# Reading an Antibody Interface on a GIY-YIG Domain, Change by Change

The surface in question is a helical face flanked by loops. It is rich in lysine and arginine, with a few acidic residues, exposed methionines, and a polar loop of glutamine, glycine and threonine. It belongs to the GIY-YIG domain-containing protein from Clostridium thermobutyricum, and the binder covering it is an antibody Fv, a heavy and a light variable domain. All structures here are computed models, and every shift in binding is a prediction, not a measurement.

Target sequence: MLARYQKRKGVYFIYDCESLVYIGEAGRGEKQTIRERCMQYLQQGTGRKFREKLMMDKELDVQESIEYIKEKCTIRYIIENKHKKLEHLAIGIFNTKYND

Starting binder, both chains: VH: EVQLQESGPSLVKPSQTLSLTCSVTGDSITSGTQNWIRKFPGNKLEYMGYISIYGLTIYSPSLKSRISITRDTSKNQHYLQLNSVTSEDTATYYCASEDPDDGYFLLYWGQGTTLTVSS VL: DIVMTQSHKFMSTSVGHRVSITCKASQDISNYLAWYQQKPGQSPKLLIYWASNRYTGVPDRFTGSGSGTDFTLTISNVQSEDLADYFCQQDYSLPFTFGGGTKLEIK

Co-folded model of the target and the binder:
Amino acid sequence: MLARYQKRKGVYFIYDCESLVYIGEAGRGEKQTIRERCMQYLQQGTGRKFREKLMMDKELDVQESIEYIKEKCTIRYIIENKHKKLEHLAIGIFNTKYND
Amino acid sequence: EVQLQESGPSLVKPSQTLSLTCSVTGDSITSGTQNWIRKFPGNKLEYMGYISIYGLTIYSPSLKSRISITRDTSKNQHYLQLNSVTSEDTATYYCASEDPDDGYFLLYWGQGTTLTVSS
Amino acid sequence: DIVMTQSHKFMSTSVGHRVSITCKASQDISNYLAWYQQKPGQSPKLLIYWASNRYTGVPDRFTGSGSGTDFTLTISNVQSEDLADYFCQQDYSLPFTFGGGTKLEIK
């Protein structure tokens, strides 16, 4: 059931333990889903805004940040076709540590 | 449209420092990760490193002791510095950026600039 | 470092034919592989990302496939403008290494 939701478009919320620290969206183009976006944080790719903020804040290298996310972070999400609008609204409401 | 252009000297002597500039137009350098790649004689590509939208730098391990990537966001430029060059650093140097919104790695490339290290 | 191997440095074909270019990774990289085309005198251009996804504007005759360690770029109905070097690159772990390239020539 949760895996099905992860293969859809929407907005996701990343918690560092119990703290909401980042809000992102997935759904640009045909092939970007919540699952694909979240899996990118577990690989050493570039341009990962949340992970880079985490690396700088916690003084972690890339591999350590991946392990930190696996061990300490949880992700919740909302399926939404108007994901960009929902993301902007959510960022405006929640002043998270890692959102610009 | 995003465009990148490398500039700098075409000839550097051994033991000197190579310095190149990447000028970016069509988008801010803080909108995507800025990368340096080089292509050696013989057609081999080597990934050199990047500077992120937040100024975090990451370098390929083989270059880490000699390389520096910096930026000036007011000029929309980023810079490659490589110390203590040898003839093995002769290559065509490219800057490249990814699309931060879509996550496409090395989407935009400059034209490349050839640098020769020779006495 | 992850070694990316393109076993054929040179391949030749004719217009209208099909060619497959291979790339092997020295370890499992899942689907974190890109294909680039570099025509003579030009900079590289992205063709395929995440092993099988065509970038916008890339003709349908370019198809990427594979996962894990074995990857293939297939060009069907080859055109004269497909004369280029083709490189794979992994973006799984640093350093993001490239294959040695495959030069495609059209008879």

Binder residues carry the prefix H: (heavy) or L: (light), and target residues are called target residues. Numbering runs sequentially along each chain shown, not by an antibody scheme.

In the starting model, the heavy chain's second loop lies along the target helices. H:Tyr54 packs on target Lys49, Glu52, Lys53 and Met56 and hydrogen-bonds to target Asp100, while H:Leu56 packs on target Glu52, Met55 and Met56. The third heavy loop reaches target Thr46 through H:Glu98 and H:Phe105, and H:Asp101 forms a salt bridge with target Arg28. The light chain covers the polar loop, with L:Tyr92 on target Gln43 and L:Phe96 on target Gln44, Gly45 and Thr46. This design is the first baseline. Each variant is compared with the baseline of its moment, and replaces it only if predicted to bind better.

## H:T33S + H:L56W + H:P100V

Q: Rate H:T33S + H:L56W + H:P100V as a modification to the binder's binding.

A: Harmful, most likely: the prediction is plainly worse, and the baseline stays. H:Leu56 begins with packing on target Glu52, Met55 and Met56. H:Thr33 only grazes target Thr46, Gly47 and Glu52, and H:Pro100 has no lasting contact. The model does not place the new residues reliably, so their contacts cannot be read. Tryptophan is much larger than leucine and may not fit the same space, but the three changes are not separated.

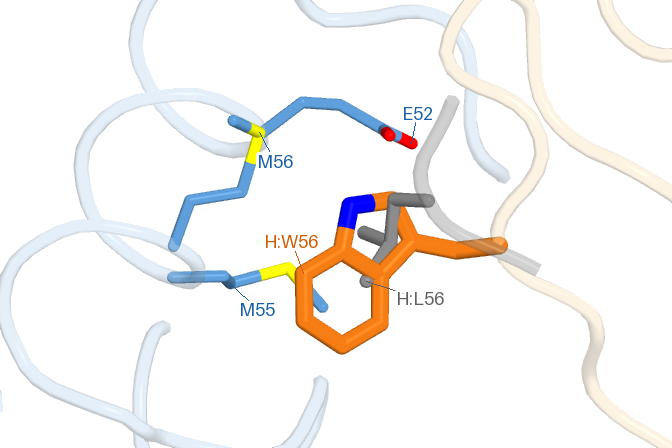
Close-up of H:L56W, with the old side chain in gray, the new one in orange and target residues Glu52, Met55 and Met56 in blue. Here and below, any dashes link polar atoms that lie close in one sampled model; the text counts only contacts that most of the models share.

## H:D101R + L:D91F + L:Y92R

Q: Is it correct to say that the H:D101R + L:D91F + L:Y92R variant outperforms the baseline in binding the target?

A: Correct; it is predicted to outperform the baseline, and it becomes the new one. H:Asp101 gives up its salt bridge with target Arg28, and H:Arg101 finds no steady partner. On the light chain, Phe91 packs on target Thr46 where Asp91 merely brushed Gly45. L:Arg92 keeps the packing on target Gln43 and adds a hydrogen bond to it, with backbone pairing to target Gln44 and Gly45. The visible gains are thus mostly on the light chain, perhaps because an aromatic ring offers more packing surface than an aspartate. Still, no single change can claim the improvement.

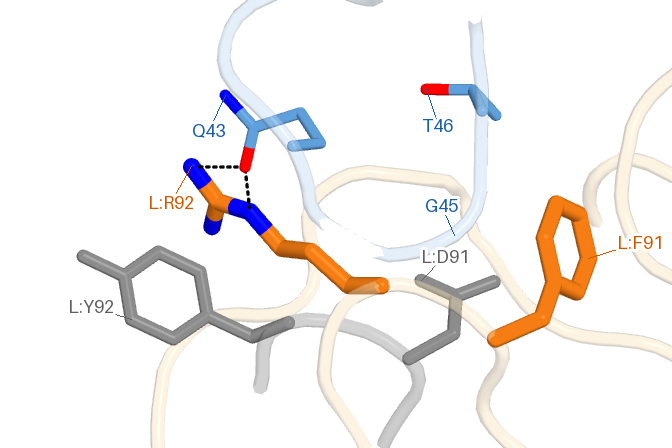
Close-up of L:Y92R and L:D91F with target residues Gln43, Gly45 and Thr46.

## H:Y104D

Q: How does H:Y104D look for binding?

A: Promising: binding is predicted to improve, and the variant is carried forward. H:Tyr104, in the third heavy loop, barely meets target Gly45 and Arg48. H:Asp104 forms a salt bridge with target Arg48, its side chain hydrogen-bonds to the backbone of target Thr46, and its own backbone also bonds to Thr46. H:Glu98 meanwhile exchanges a salt bridge with Arg48 for contacts with Thr46. Since this change stands alone, the predicted gain belongs to it, and the likely reason is simple: a negative side chain suits a spot beside a positive arginine.

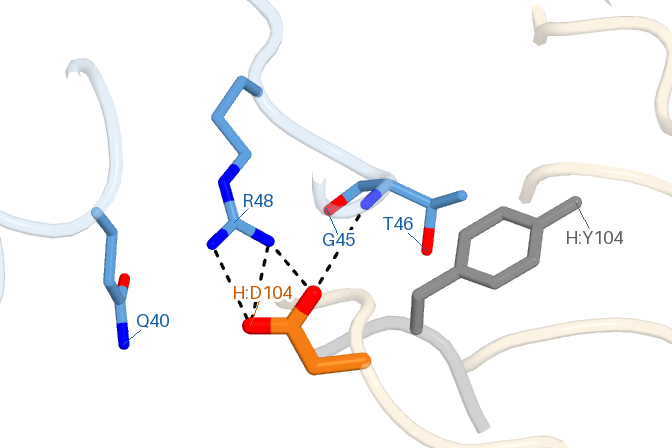
Close-up of H:Y104D with target residues Gln40, Gly45, Thr46 and Arg48.

## H:T33I + H:L56M + L:F91Y

Q: Would one anticipate the H:T33I + H:L56M + L:F91Y variant to bind the target less well than the baseline?

A: Yes, the predicted binding is much weaker, so the baseline is kept. Locally the contacts look sound. H:Ile33 packs on target Arg48, H:Met56 holds target Glu52 and Met55 and adds Met56, and L:Tyr91 packs on target Thr46. The losses appear elsewhere: H:Tyr50 leaves Thr46, H:Tyr54 leaves Lys49, and H:Glu98 loses its hydrogen bond to Thr46. One possible reason is that greasy isoleucine is a poor neighbor for a charged arginine, but the trio hides which change matters.

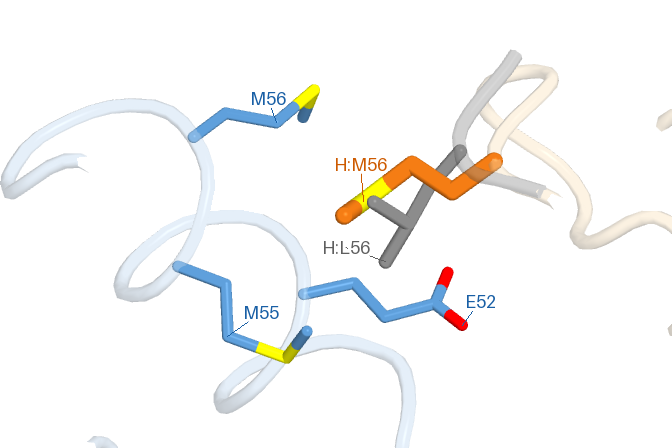
Close-up of H:L56M with target residues Glu52, Met55 and Met56.

## H:R101L

Q: Does the H:R101L variant show enhanced affinity over the baseline?

A: No, diminished, and by a large predicted margin; H:Arg101 remains. That arginine sits near target Arg28 and Lys84, which share its positive charge, so removing it might seem helpful. H:Leu101 even gains a hydrogen bond from its backbone to Arg28. Yet H:Tyr50 and H:Glu98 both let go of target Thr46, with H:Glu98 turning to Arg48. A likely reading is that an oily leucine is ill suited to such charged surroundings, a cost greater than the relief of like charges.

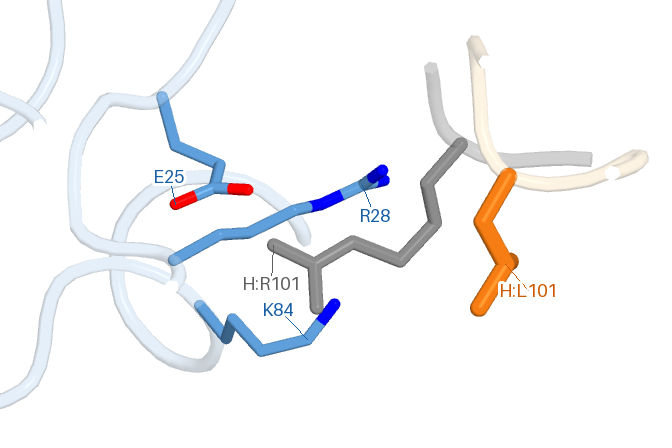
Close-up of H:R101L with target residues Glu25, Arg28 and Lys84.

## H:L56V + H:D102K

Q: Rate H:L56V + H:D102K as a modification to the binder's binding.

A: Harmful, most likely, and the predicted drop is large. The baseline is unchanged. H:Asp102 forms salt bridges with target Arg28 and Arg37, and H:Leu56 packs on target Glu52 and Met55. Neither replacement is placed dependably by the model. Lysine reverses the charge at 102, so repulsion from the two arginines is a plausible cause. Valine is also smaller than leucine, and the pair leaves the two effects mixed.

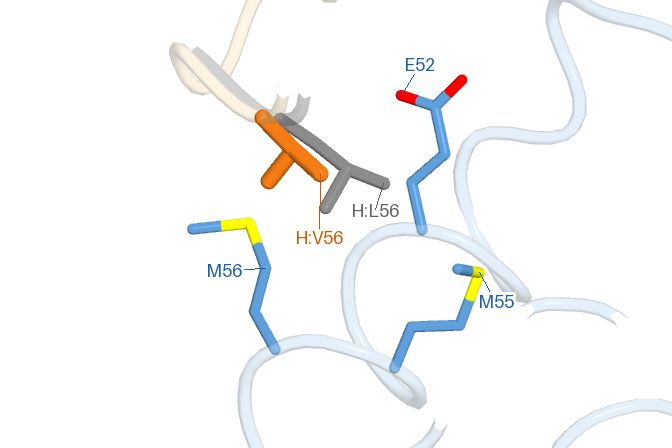
Close-up of H:L56V, the variant laid onto the earlier design's pose, with target residues Glu52, Met55 and Met56.

## H:G103P + L:Y55E + L:S93E

Q: Is it correct to say that the H:G103P + L:Y55E + L:S93E variant outperforms the baseline in binding the target?

A: Incorrect; it is predicted to underperform by a wide margin, and the baseline holds. H:Pro103 packs on target Gly47, and L:Glu93 keeps the packing on target Gln44 that L:Ser93 had. L:Glu55 loses only a glancing touch on Arg28. The damage shows in the rest of the third heavy loop: H:Glu98 no longer packs on Thr46, H:Asp99 loses a salt bridge with Arg28, and the backbone of H:Pro100 loses its bond to Lys49. Proline is far more rigid than glycine and may disturb that loop, though its companions could contribute.

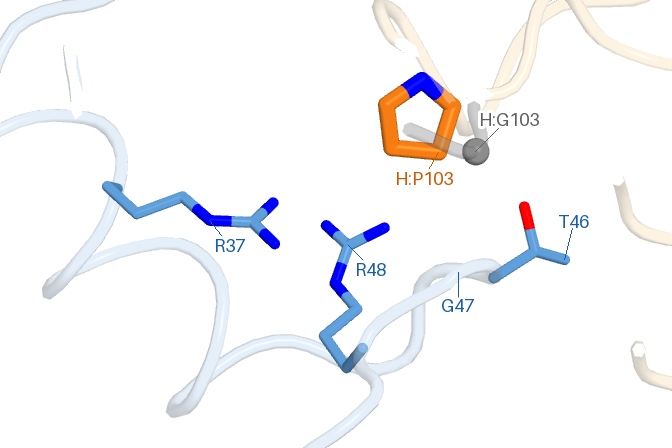
Close-up of H:G103P with target residues Arg37, Thr46, Gly47 and Arg48.

## L:N53Y

Q: How does L:N53Y look for binding?

A: Poor; binding is predicted to deteriorate plainly, and L:Asn53 stays. The change itself seems productive. Asparagine only skims target Gly29, Glu30 and Lys31, while the tyrosine packs on Lys31 and its side chain hydrogen-bonds to that residue's backbone. But H:Tyr50 and H:Glu98 lose their contacts with target Thr46. The bulkier side chain may gain at the edge at the expense of the center.

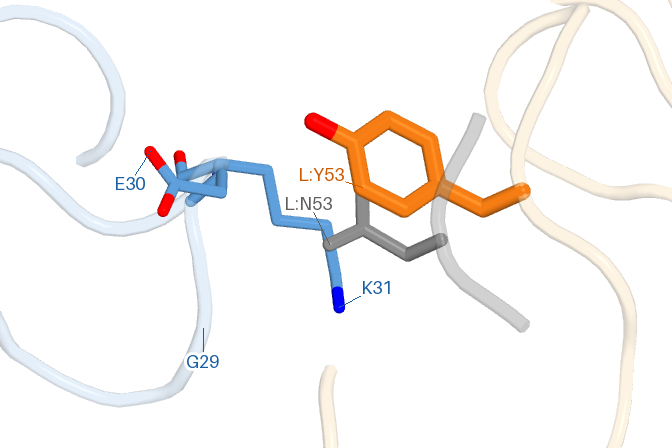
Close-up of L:N53Y with target residues Gly29, Glu30 and Lys31.

## H:P100W + L:R92Y

Q: Would one anticipate the H:P100W + L:R92Y variant to bind the target less well than the baseline?

A: No, comparable binding is anticipated; without a gain, the baseline remains. H:Trp100 keeps the backbone hydrogen bond to target Lys49 that H:Pro100 makes. L:Tyr92 loses the hydrogen bond to target Gln43 but still packs on it, and its backbone still pairs with Gln44. The aromatic ring probably stands in for much of the arginine's packing, although offsetting effects from the two changes cannot be excluded.

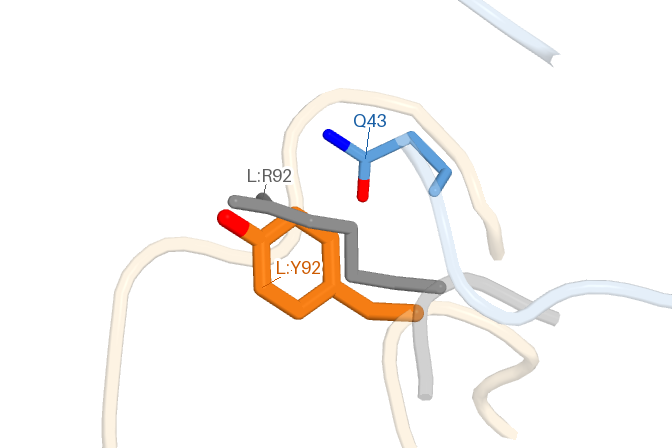
Close-up of L:R92Y with target residue Gln43.

## L:S52I + L:Y55N

Q: Does the L:S52I + L:Y55N variant show enhanced affinity over the baseline?

A: No, diminished: the prediction is plainly worse and the baseline stands. L:Ser52 hydrogen-bonds to target Lys31, whereas L:Ile52 can only pack on it. L:Asn55 loses the faint touch on target Arg28. Farther off, H:Tyr50 and H:Glu98 give up target Thr46. An isoleucine side chain cannot hydrogen-bond, which may matter beside a lysine, but L:Y55N is not ruled out.

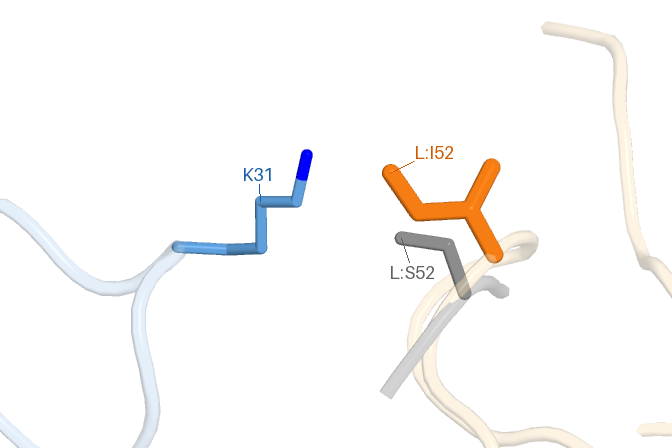
Close-up of L:S52I with target residue Lys31.

## H:Y50Q + L:F91Q + L:R92V

Q: Rate H:Y50Q + L:F91Q + L:R92V as a modification to the binder's binding.

A: Harmful, most likely, with a large predicted loss; nothing is carried forward. H:Tyr50 packs on target Thr46, L:Phe91 lies lightly against Gln44, Gly45 and Thr46, and L:Arg92 packs on and hydrogen-bonds to Gln43. The replacements have no trustworthy placement. Two aromatic rings and one long charged side chain disappear together, so lost packing is a reasonable suspect, without a way to apportion it.

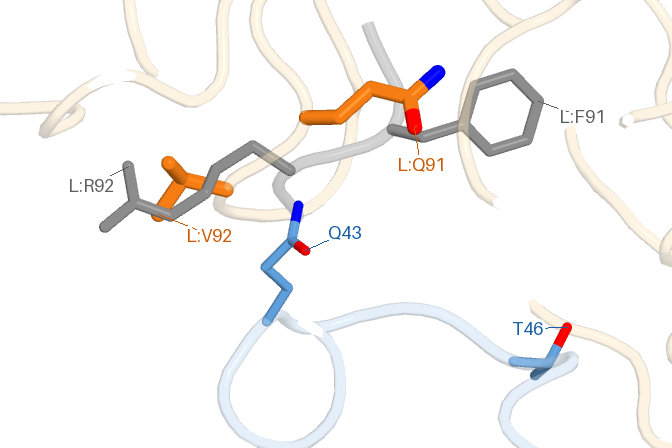
Close-up of L:R92V and L:F91Q with target residues Gln43 and Thr46.

## L:Y49W

Q: Is it correct to say that the L:Y49W variant outperforms the baseline in binding the target?

A: Incorrect; it is predicted to underperform badly, and L:Tyr49 is retained. This framework residue packs on target Arg28. The tryptophan has no steady contact there, and neighboring L:Trp50 also leaves Arg28. Both side chains are aromatic, so the larger size of tryptophan is the likelier problem.

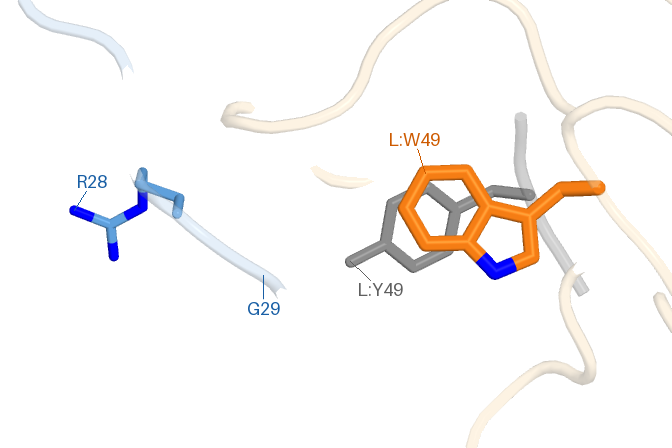
Close-up of L:Y49W with target residues Arg28 and Gly29.

## H:Y50N + H:Y54H + L:W50Y

Q: How does H:Y50N + H:Y54H + L:W50Y look for binding?

A: Poor; binding is predicted to deteriorate sharply, and the baseline persists. H:Tyr54 is the broadest contact at risk, touching target Lys49, Glu52, Lys53, Met56 and Asp100. H:Tyr50 packs on Thr46, and L:Trp50 on Arg28, Gln32 and Gln40. The new side chains cannot be located with confidence. All three are smaller than those they replace, so reduced packing may explain the fall, but not which position dominates.

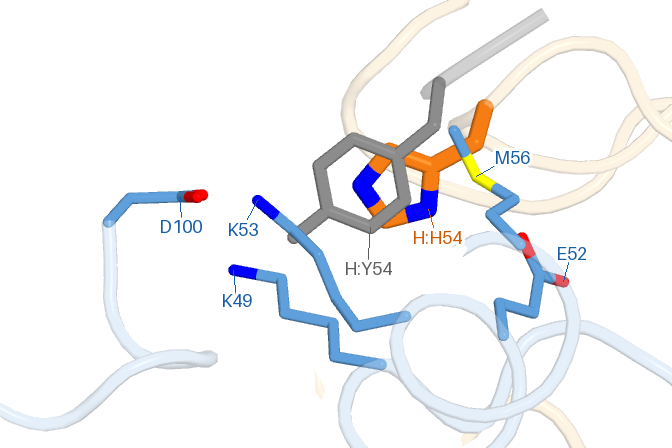
Close-up of H:Y54H with target residues Lys49, Glu52, Lys53, Met56 and Asp100.

## L:S93G

Q: Would one anticipate the L:S93G variant to bind the target less well than the baseline?

A: Yes, the predicted binding is far weaker, and L:Ser93 is kept. The serine packs on target Gln44; the glycine scarcely reaches it. H:Tyr50 and H:Glu98 also drop target Thr46 and turn toward Arg48. Glycine is more flexible as well as smaller, which could loosen this loop. The local contact alone seems too modest to explain so large a drop.

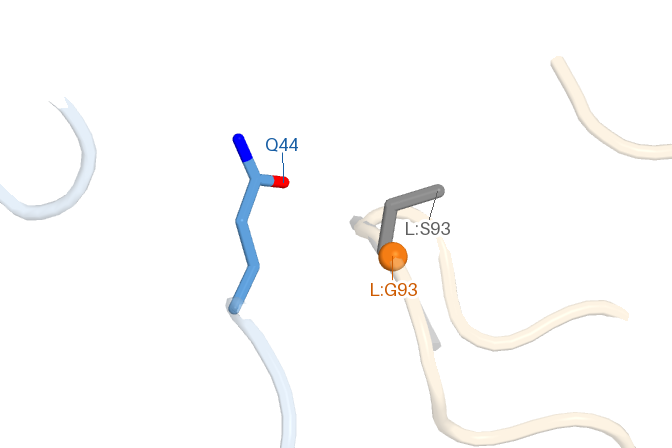
Close-up of L:S93G with target residue Gln44.

## H:I58L + H:E98H + L:F96S

Q: Does the H:I58L + H:E98H + L:F96S variant show enhanced affinity over the baseline?

A: No, diminished, with a large predicted loss; the baseline stays in place. H:Glu98 hydrogen-bonds to and packs on target Thr46, L:Phe96 packs on Gln44, Gly45 and Thr46, and H:Ile58 just reaches Val62. None of the replacements settles into a reliable position. Serine is much smaller than phenylalanine and lacks its ring, so lost packing is one candidate, alongside the loss of the glutamate.

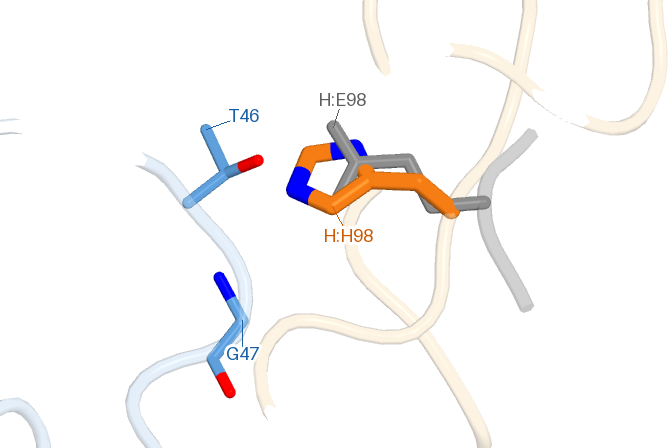
Close-up of H:E98H, the variant laid onto the earlier design's pose, with target residues Thr46 and Gly47.

## H:R101T + L:R92Y

Q: Rate H:R101T + L:R92Y as a modification to the binder's binding.

A: Neutral, most likely; the prediction is about level, so the baseline is not replaced. H:Thr101 packs on target Arg28, where H:Arg101 faced like charges. L:Tyr92 still packs on target Gln43 but loses its hydrogen bond there and the backbone pairing with Gln44. L:Trp50 also leaves Arg28 and Gln40. Threonine is polar, which may make it more acceptable than leucine at H:101, though a cancellation between the two changes is possible.

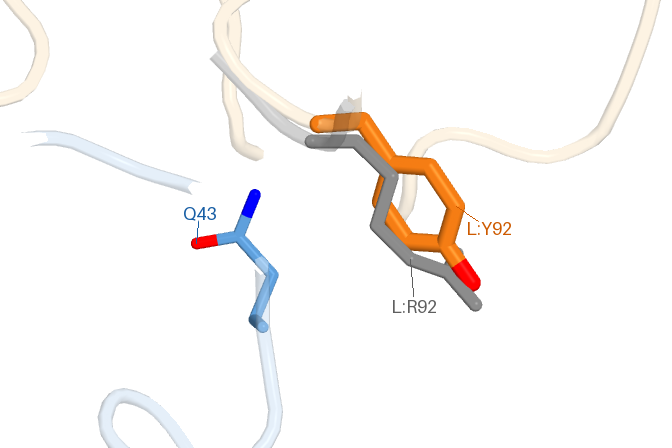
Close-up of L:R92Y with target residue Gln43.

## H:D102R + L:Y55R + L:L94I

Q: Is it correct to say that the H:D102R + L:Y55R + L:L94I variant outperforms the baseline in binding the target?

A: Incorrect; it is predicted to underperform plainly, and the baseline remains. L:Ile94 keeps the backbone hydrogen bond to target Gln44 and adds packing. H:Arg102, however, loses the salt bridges to target Arg28 and Arg37, and L:Arg55 finds no steady contact. H:Asp99 loses its salt bridge with Arg28 too. Placing positive charge near target arginines is the probable fault, but the changes are not tested apart.

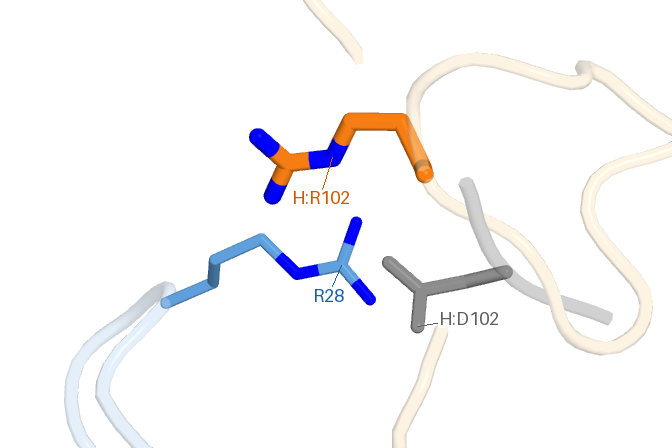
Close-up of H:D102R, the old binder laid onto the new pose, with target residue Arg28.

## H:T57K + L:W50H

Q: How does H:T57K + L:W50H look for binding?

A: Promising: binding is predicted to improve, and the variant becomes the baseline. The contacts do not explain why. H:57 has no steady target contact as threonine or as lysine. L:Trp50 packs on target Arg28, Gln32 and Gln40, while L:His50 only grazes Glu36 and Gln40. H:Arg101 now packs on Arg28, but the backbone bond from H:Pro100 to Lys49 and the salt bridge from H:Asp102 to Arg37 are gone. The predicted gain belongs to the pair.

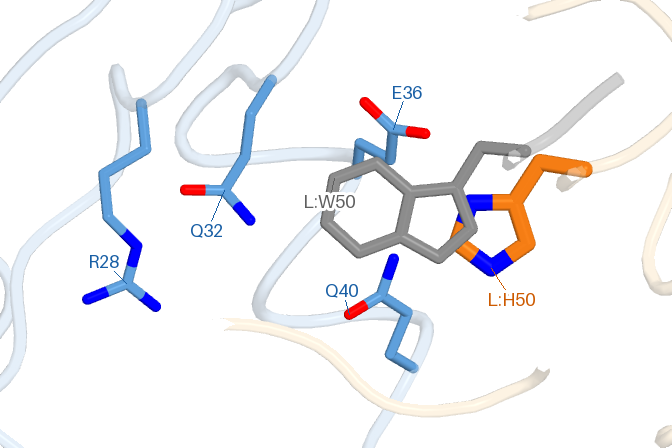
Close-up of L:W50H with target residues Arg28, Gln32, Glu36 and Gln40.

## The best design

The last baseline is the best design overall, predicted to bind far better than the start. It combines H:T57K, H:D101R, H:Y104D, L:W50H, L:D91F and L:Y92R. The model of its interface is only moderately certain.

Best design, both chains: VH: EVQLQESGPSLVKPSQTLSLTCSVTGDSITSGTQNWIRKFPGNKLEYMGYISIYGLKIYSPSLKSRISITRDTSKNQHYLQLNSVTSEDTATYYCASEDPRDGDFLLYWGQGTTLTVSS VL: DIVMTQSHKFMSTSVGHRVSITCKASQDISNYLAWYQQKPGQSPKLLIYHASNRYTGVPDRFTGSGSGTDFTLTISNVQSEDLADYFCQQFRSLPFTFGGGTKLEIK

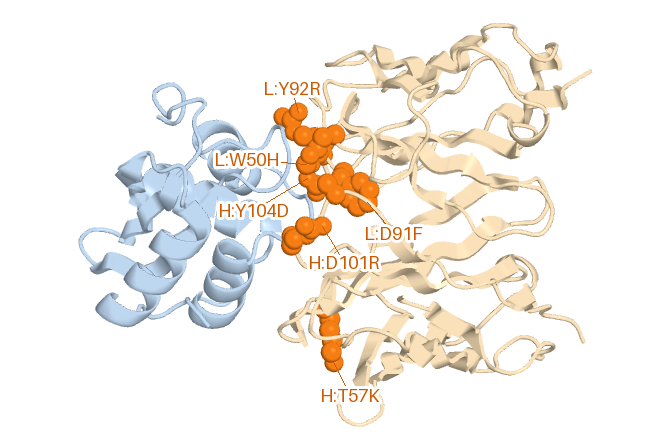
The whole final complex, with the target in pale blue, the binder in pale orange and the side chains that differ from the start as orange spheres.

## What this target wants from a binder

The predictions favor a negative side chain near target Arg48. H:Asp104 is the clearest case, because its change is tested alone. They also favor keeping H:Asp102 acidic near Arg28 and Arg37: both basic replacements sit in losing variants, though always with companions. At H:101, arginine and threonine appear in acceptable designs, while leucine alone is sharply worse. Polarity seems to matter more there than matching charge.

Along the helices, the modelled interface rests on H:Tyr54 and H:Leu56. Tryptophan, methionine and valine at H:56 all fall in losing variants, but never alone, so keeping leucine is prudent, not proven. Around target Thr46, the predictions support retaining H:Tyr50, H:Glu98 and L:Phe96, with the same caution.

On the polar loop, L:92 suits a side chain that can pack on target Gln43: arginine and tyrosine both serve, while valine appears only in a losing group. Phenylalanine is the safest choice seen at L:91. L:Ser93 deserves protection from glycine, L:Tyr49 from tryptophan, and L:Asn53 from tyrosine, since each of those changes is predicted to hurt by itself. At L:50, histidine belongs to a winning pair, for reasons the contacts leave open.

Above all, the predictions advise against adding positive charge at H:102, greasy side chains among the target's charged residues, and local contacts bought by loosening the hold on Thr46.